# Fitting a minibinder to a BLUF domain

How does a small protein hold a surface where greasy side chains, charged groups and exposed backbone lie side by side? That is the problem posed by this site on a BLUF domain-containing protein from Alphaproteobacteria, and our binder has 71 residues with which to solve it.

Target: MTVHHLVYVSQAAPGMSDATIAEIVEASRAYNAAHGITGVLLFVPGRDGHVGSFMQLLEGESGEVKSLTEMILADPRHHTKVVLTQGQRERRCFPDWSMALKTAAPEEIADHPILANLANKEFMDKVACGPEANTVLPLLMDFWDAEPLD

Starting binder: QKYIFEGNYSKKQQLEVILEFNLNLFDLMKKGLKKYLKKNGGKASKEIVEMYEEVIKFREEQIKEVEKLLQ

Co-folded model of the target and the binder:
């Protein structure tokens, strides 16, 4: 069974609030669980004078991921959206996560290099999604302090 | 690596987003490796150092690619 994966980056709308981000996360978790989609959503605060960015990894059945991607690209809460990579894998990188959102302080991202390379398929296959990838999940679990999803 | 650009934005605007994203991550990864090595010294994990170095190399390659596309 193959899994479609897609990673995109976008710019948050100016003035993106914590409350709006929480609403996005909650709606995404419900949708993803109902549609067999797993992945992570990272919000990276901007550096001096720059707006923050979203990066999201989605994985699931190809039609479901493509449908969700169309909805995301139409979403006005972020703009300047670019798909960085997509393709097929034999297994999910994040099978237990309908959505993990982290508003990451710079030091948190610096401490977890996997987050900086989600769009590198060869790297992710090696560290998260391949046969010998068990060493990555403990690092991610510690980082998010997040509950595994239902 | 093939970017898929959204038609409602110019390619230049989208490439600038990718560039800034990569520059941010490149800086953070260099800082993270430096911090990790300072904290652990000679007891640093080879696997963790190699992970940082691989990510830094990929971020640098992406920066060069995007800068070339912006020319």
């Amino acid at each position: 069974m193959t899994v479609h994966h897609l990673v995109y980056v976008s710019q948050a709308a100016p003035g993106m609030s914590d409350a709006t981000i929480a609403e996005i996360v909650e709606a995404s978790r419900a949708y993803n669980a109902a549609h067999g989609i797993t992945g992570v959503l990272l919000f990276v605060p901007g550096r001096d004078g720059h707006v923050g960015s979203f990066m999201q990894l989605l994985e699931g059945e190809s039609g479901e991921v493509k449908s969700l991607t169309e909805m995301i690209l139409a979403d006005p809460r972020h703009h300047t959206k670019v798909v960085l990579t997509q393709g097929q894998r034999e297994r999910r990188c994040f099978p237990d996560w309908s959505m993990a959102l982290k508003t990451a302080a710079p030091e948190e991202i610096a401490d977890h290099p996997i987050l900086a390379n989600l769009a590198n398929k060869e790297f992710m296959d090696k560290v998260a999604c391949g046969p010998e990838a068990n060493t990555v999940l403990p690092l991610l679990m510690d980082f998010w302090d997040a509950e595994p999803l239902d | 690596q093939k970017y898929i650009f959204e038609g409602n934005y110019s390619k230049k605007q989208q490439l600038e987003v990718i560039l800034e994203f990569n520059l941010n991550l490149f800086d953070l990864m260099k800082k993270g490796l430096k911090k990790y090595l300072k904290k652990n010294g000679g007891k640093a994990s080879k696997e963790i150092v190699e992970m940082y170095e691989e990510v830094i190399k990929f971020r640098e390659e992406q920066i060069k690619e995007v800068e070339k596309l912006l020319q």

Every structure and outcome here comes from prediction, and nothing has been measured. Each step makes replacements in the current lead, the best binder so far, and is judged against it.

## Where the binder's helices meet the target

Does predicted binding survive L25G and E54Q intact? No, it weakens, and no reliable pose emerges. Binder Leu25 lay against target Ala116, and Glu54 formed a salt bridge with target Lys126. Glycine removes a nonpolar side chain and tends to loosen helices, while glutamine removes the charge; either could matter.

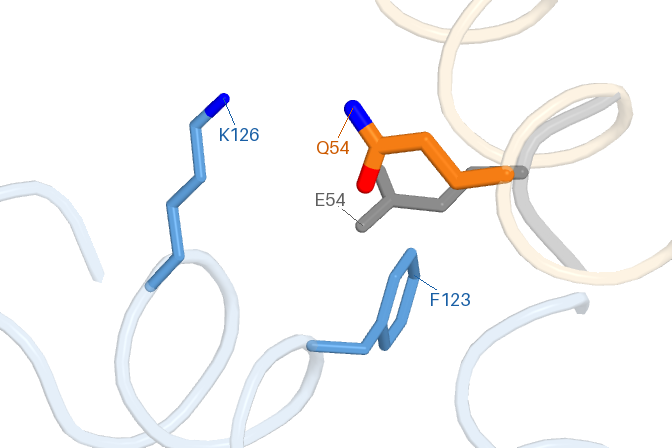
E54Q near target Phe123 and Lys126, with old side chains gray, new ones orange and target residues blue in all close-ups. Each close-up shows one of several predicted models, with close polar atoms joined by dashes; only those that persist from model to model count as bonds in the text.

Do E6S, L25F and R59Y raise, lower or preserve predicted binding? They raise it, and this becomes the current lead. Binder position 6, previously peripheral, gains a backbone hydrogen bond with target Lys81. Phe25 reaches target Ile109 as well as Ala116, plausibly filling nonpolar space better. Tyr59 keeps arginine's hydrogen bond to the Ala116 backbone but loses the one to target Asn117. The credit cannot be divided.

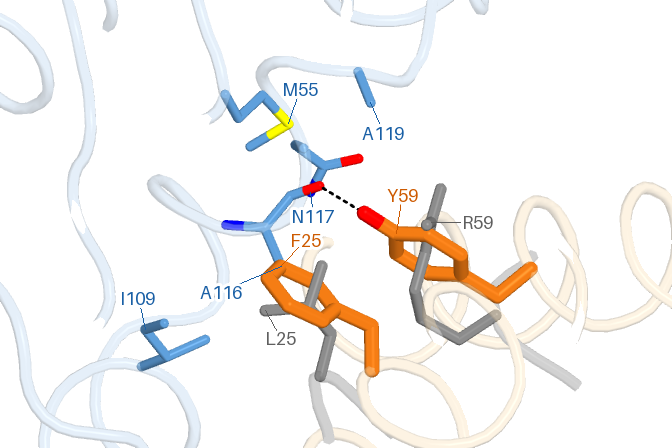
L25F and R59Y with target Met55, Ile109, Ala116, Asn117 and Ala119.

Would E54S and Y59R strengthen the modelled grip? Yes, and both are carried forward. Ser54 gives up the salt bridge to target Lys126, and the restored Arg59 still bonds to the target's Ala116 backbone. The pose shifts, bringing binder Val17 onto target Val9, Ser10 and Val82. The bridge appears dispensable, which casts suspicion on glycine in the first step.

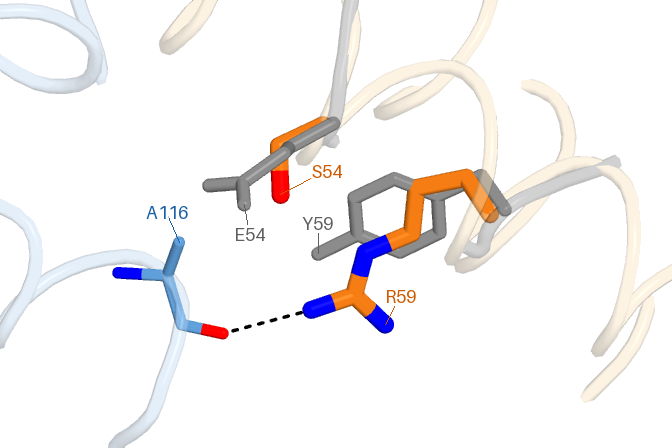
Y59R and E54S with target Ala116.

## The nonpolar face of the first helix

Does computed binding withstand F21L, F25I and Y52F? No, it falls sharply. Leu21 keeps target Val9 and Ser53 but loses Val44 and Met55. Ile25 keeps target Val44 but loses Ile109 and Ala116. Phe52 moves from target Pro106 and Ala110 to Ile109 and Pro113. The smaller side chains at 21 and 25 probably cannot span what the rings covered.

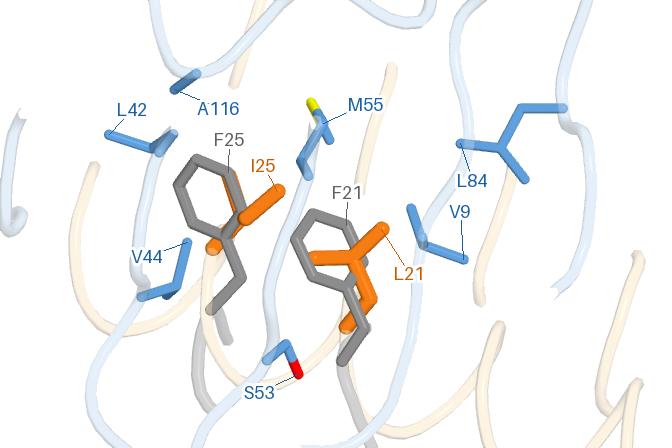
F21L and F25I with target Val9, Val44, Ser53, Met55 and Ala116.

Which way do L28W and V55L move predicted binding? Far downward. Trp28 keeps target Pro106 and exchanges Ala104 for Val44 and Ile109, while Leu55 leaves target Ile109 and Ala116 for Asn117 and Phe123. The extra bulk may displace the binder, whose Val17 loses target Ser10 and Val82.

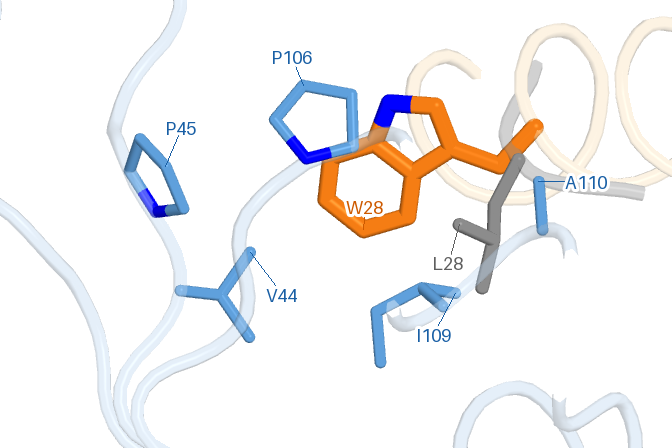
L28W with target Val44, Pro45, Pro106, Ile109 and Ala110.

Would K2R, V17S and K31H tighten the predicted hold? No, it loosens greatly. Binder position 2 stays marginal. Ser17 keeps target Thr80 and makes a backbone hydrogen bond with Gln11, but gives up Val9, Ser10 and Val82. His31 loses lysine's salt bridge to target Asp48. The new hydrogen bond seems poor compensation for lost packing and charge pairing.

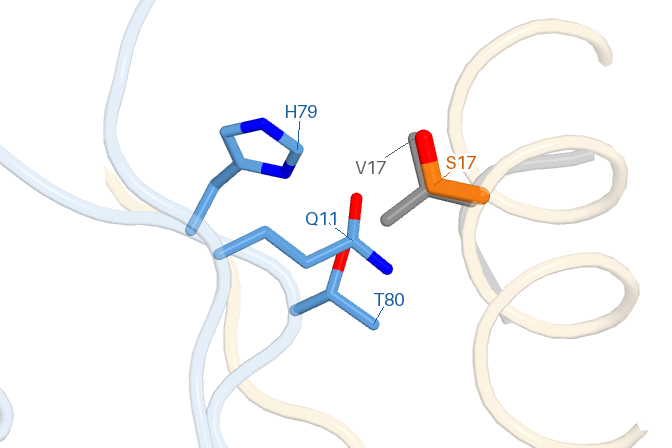
V17S with target Gln11, His79 and Thr80.

Does modelled binding survive Y9S, D27P and V55I? No, it drops steeply, leaving no trustworthy pose. Binder Tyr9 rested on target Thr80, Asp27 on Arg47, and Val55 on Ile109 and Ala116. Proline lacks the backbone NH that a helix needs, making it a natural suspect, though losing the tyrosine ring may also hurt.

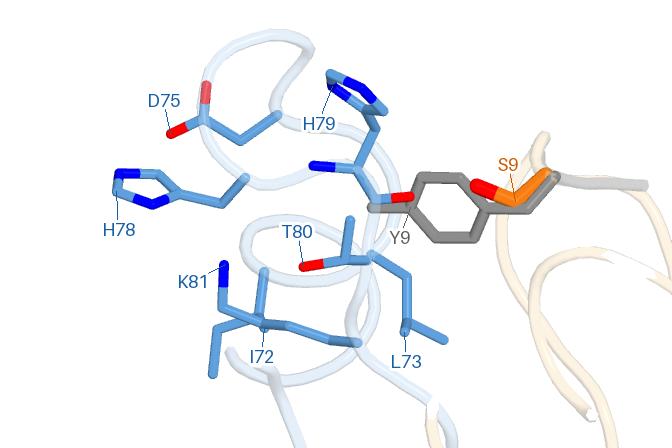
Y9S with target Leu73, His79, Thr80 and Lys81.

Do I18P and F21Q raise, lower or preserve computed affinity? They lower it greatly, and the binder sits in a different pose. Pro18 loses isoleucine's contacts with target Val82 and Leu84. Gln21 leaves the patch around target Val9 and Met55 for Lys126. A helix breaker and a polar amide both seem ill suited to those greasy strands.

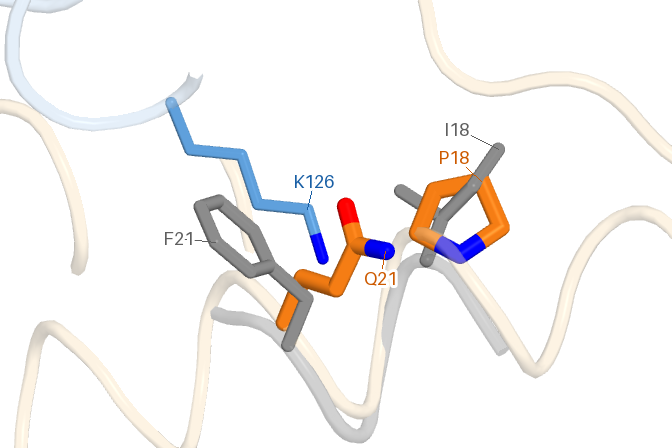
F21Q and I18P with target Lys126.

Would Q14N and F25Q improve the predicted grip? No, it is far weaker, with no dependable pose. Binder Gln14 touched target Val82, and Phe25 covered Val44, Ile109 and Ala116. Asparagine shortens the first side chain, while glutamine offers that nonpolar patch an amide that is probably costly to bury.

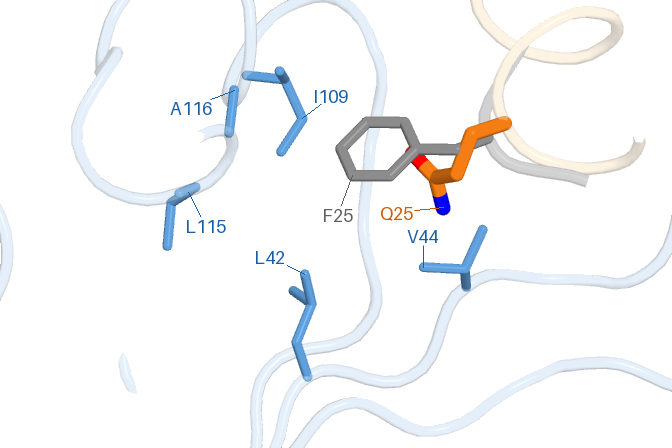
F25Q with target Leu42, Val44, Ile109, Leu115 and Ala116.

Does predicted binding come through F25P and L28M intact? No, it suffers badly, and the model cannot place the binder with confidence. Proline removes the same ring and probably distorts the helix. Methionine is a more flexible substitute for Leu28, which met target Ala104 and Pro106, but its own effect is hidden.

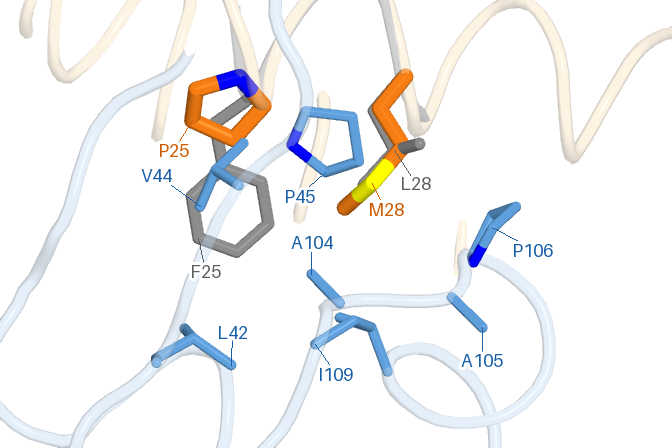
L28M and F25P with target Val44, Ala104, Pro106 and Ile109.

## The flanks and the strand edge

Where do L23E, G32K and Y52F take modelled binding? Far lower, without a settled pose. Binder Leu23 lay along target Arg47, Gly32 grazed Pro106, and Tyr52 met Pro106 and Ala110. Glutamate might seem a good partner for arginine, but lysine may crowd the space that glycine left open. Tyr52's hydroxyl could also matter.

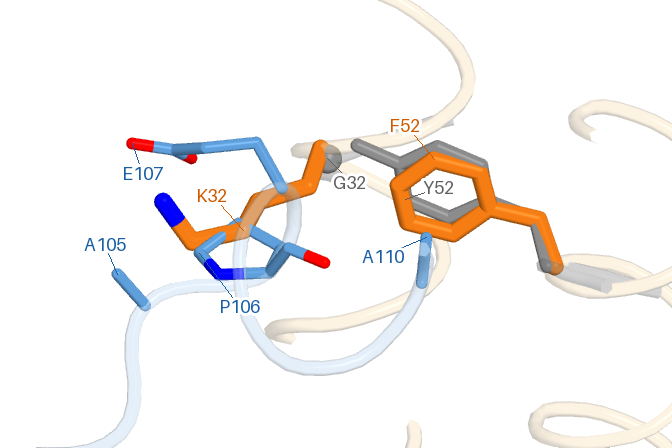
Y52F and G32K with target Ala105, Pro106, Glu107 and Ala110.

Would F5W, Y9E and N24L strengthen predicted binding? No, they weaken it severely. Trp5 still meets target Val82, and Glu9 keeps Thr80 while adding a hydrogen bond to its backbone. Leu24, however, has no lasting contact, whereas Asn24 hydrogen-bonded to target Arg47, Ser53 and the Val51 backbone. Losing that network is the likeliest cause, since leucine's side chain cannot make such bonds.

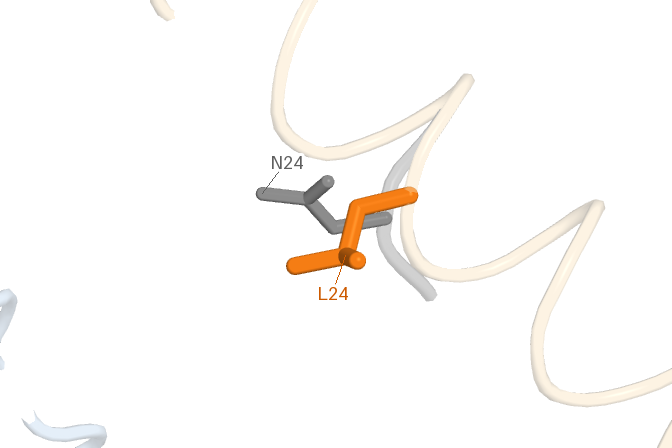
The binder's N24L replacement, shown alone.

Does computed binding tolerate I4A and L28M? No, it declines steeply, and the pose is uncertain. Binder Ile4 paired its backbone with target Val83 and leaned on Val83 and Gln86. Alanine could keep the pairing, but has less bulk and favors strands less. Methionine, again replacing the leucine beside target Pro106, may share the blame.

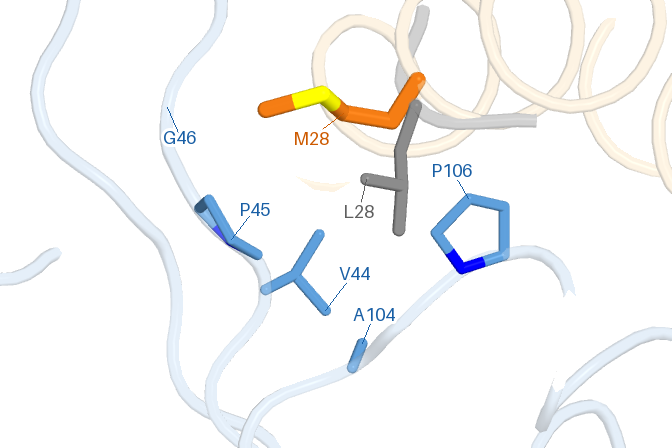
L28M with target Val44, Ala104 and Pro106.

Do K11R, Q13E and Q14N raise, lower or preserve predicted affinity? They lower it markedly. Binder position 11 stays clear of the target, Glu13 now brushes target Thr80, and Asn14 retains Val82. The pose shifts and binder Val17 loses target Val9 and Ser10, but the local contacts do not explain so large a drop.

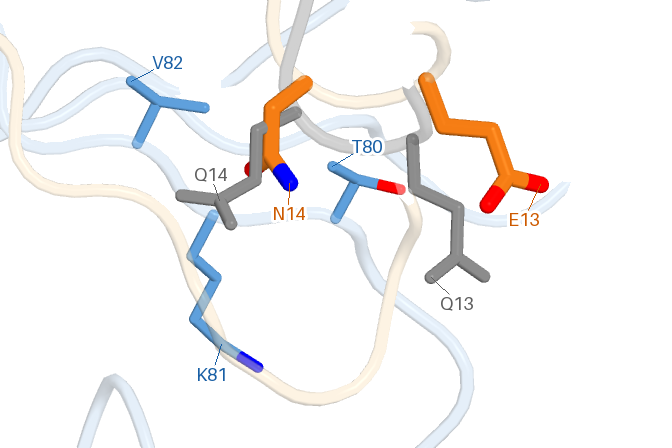
Q14N and Q13E with target Thr80, Lys81 and Val82.

## The second helix and its neighbors

Would F25I and M51W firm up the modelled grip? No, it becomes much weaker. Ile25 retains only target Ala116. Trp51 keeps target Pro113 and trades Ala110 for Ile114, Phe123 and Leu139. The binder shifts and its Val17 loses target Val9 and Val82, so reaching outward may come at the expense of the central fit.

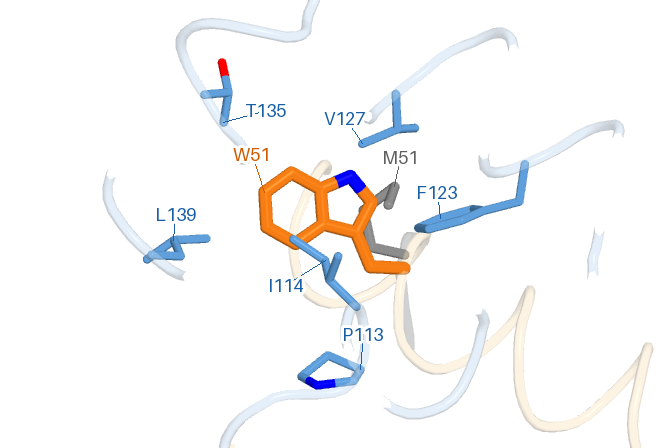
M51W with target Pro113, Ile114, Phe123 and Leu139.

Does predicted binding survive L23F and I48A intact? No, it weakens, though less drastically. Phe23 lies against target Arg47 as leucine did, and binder position 48 stays peripheral, near target Ala110 instead of Asp111. Elsewhere, binder Val17 and Phe21 lose nonpolar contacts. A smaller residue at 48 might alter how the helices fit together, but the cause is unclear.

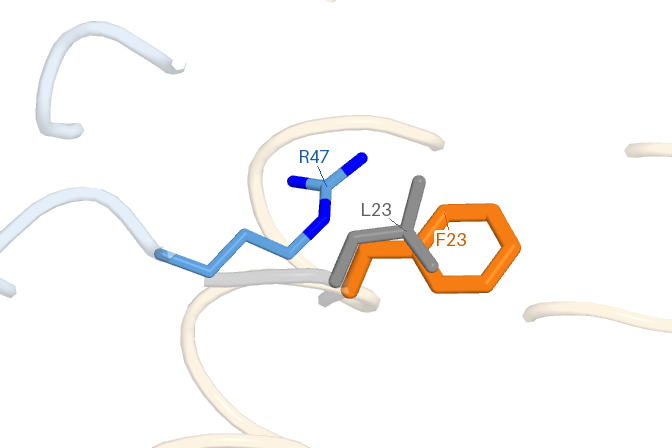
L23F with target Arg47.

## The interface as a whole

The best design comes from the third step. It differs from the start by E6S, L25F and E54S, and its predicted binding is far better, with a confidently modelled interface.

Final binder: QKYIFSGNYSKKQQLEVILEFNLNFFDLMKKGLKKYLKKNGGKASKEIVEMYESVIKFREEQIKEVEKLLQ

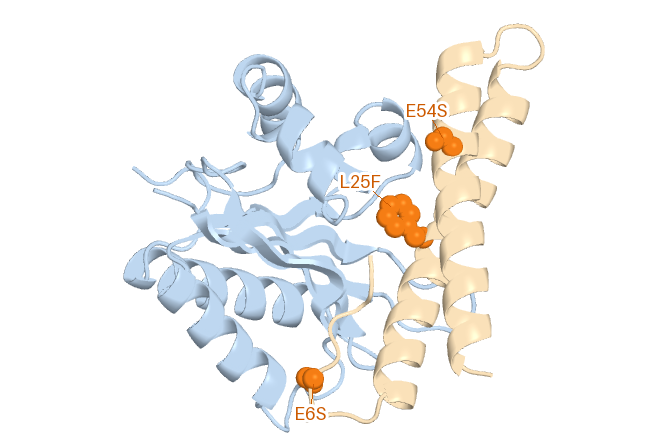
The final complex, with the target pale blue, the binder pale orange and side chains that differ from the start as orange spheres.

So what does this target want? Replacements always came in groups, so each preference is an inference. The predictions favor a nonpolar stripe along the binder's first helix: Val17 and Ile18 on the target's strands, phenylalanine at 21 and 25 reaching from target Val9 to Ala116, and Leu28 against target Pro106.

Beside that stripe, they favor a hydrogen-bonding amide at binder position 24, with Glu20 and Lys31 pairing with target Arg47 and Asp48. Binder Ile4 holds the target's strand edge at Val83. On the second helix, Met51, Tyr52 and a compact Val55 cover the target's helical patch, Arg59 bonds to its backbone, and position 54 needs no charge.

The predictions disfavor proline in the first helix, smaller or polar side chains in the stripe, and extra bulk at 28, 51 or 55, especially where new contacts come with Val17 slipping from the target's strands.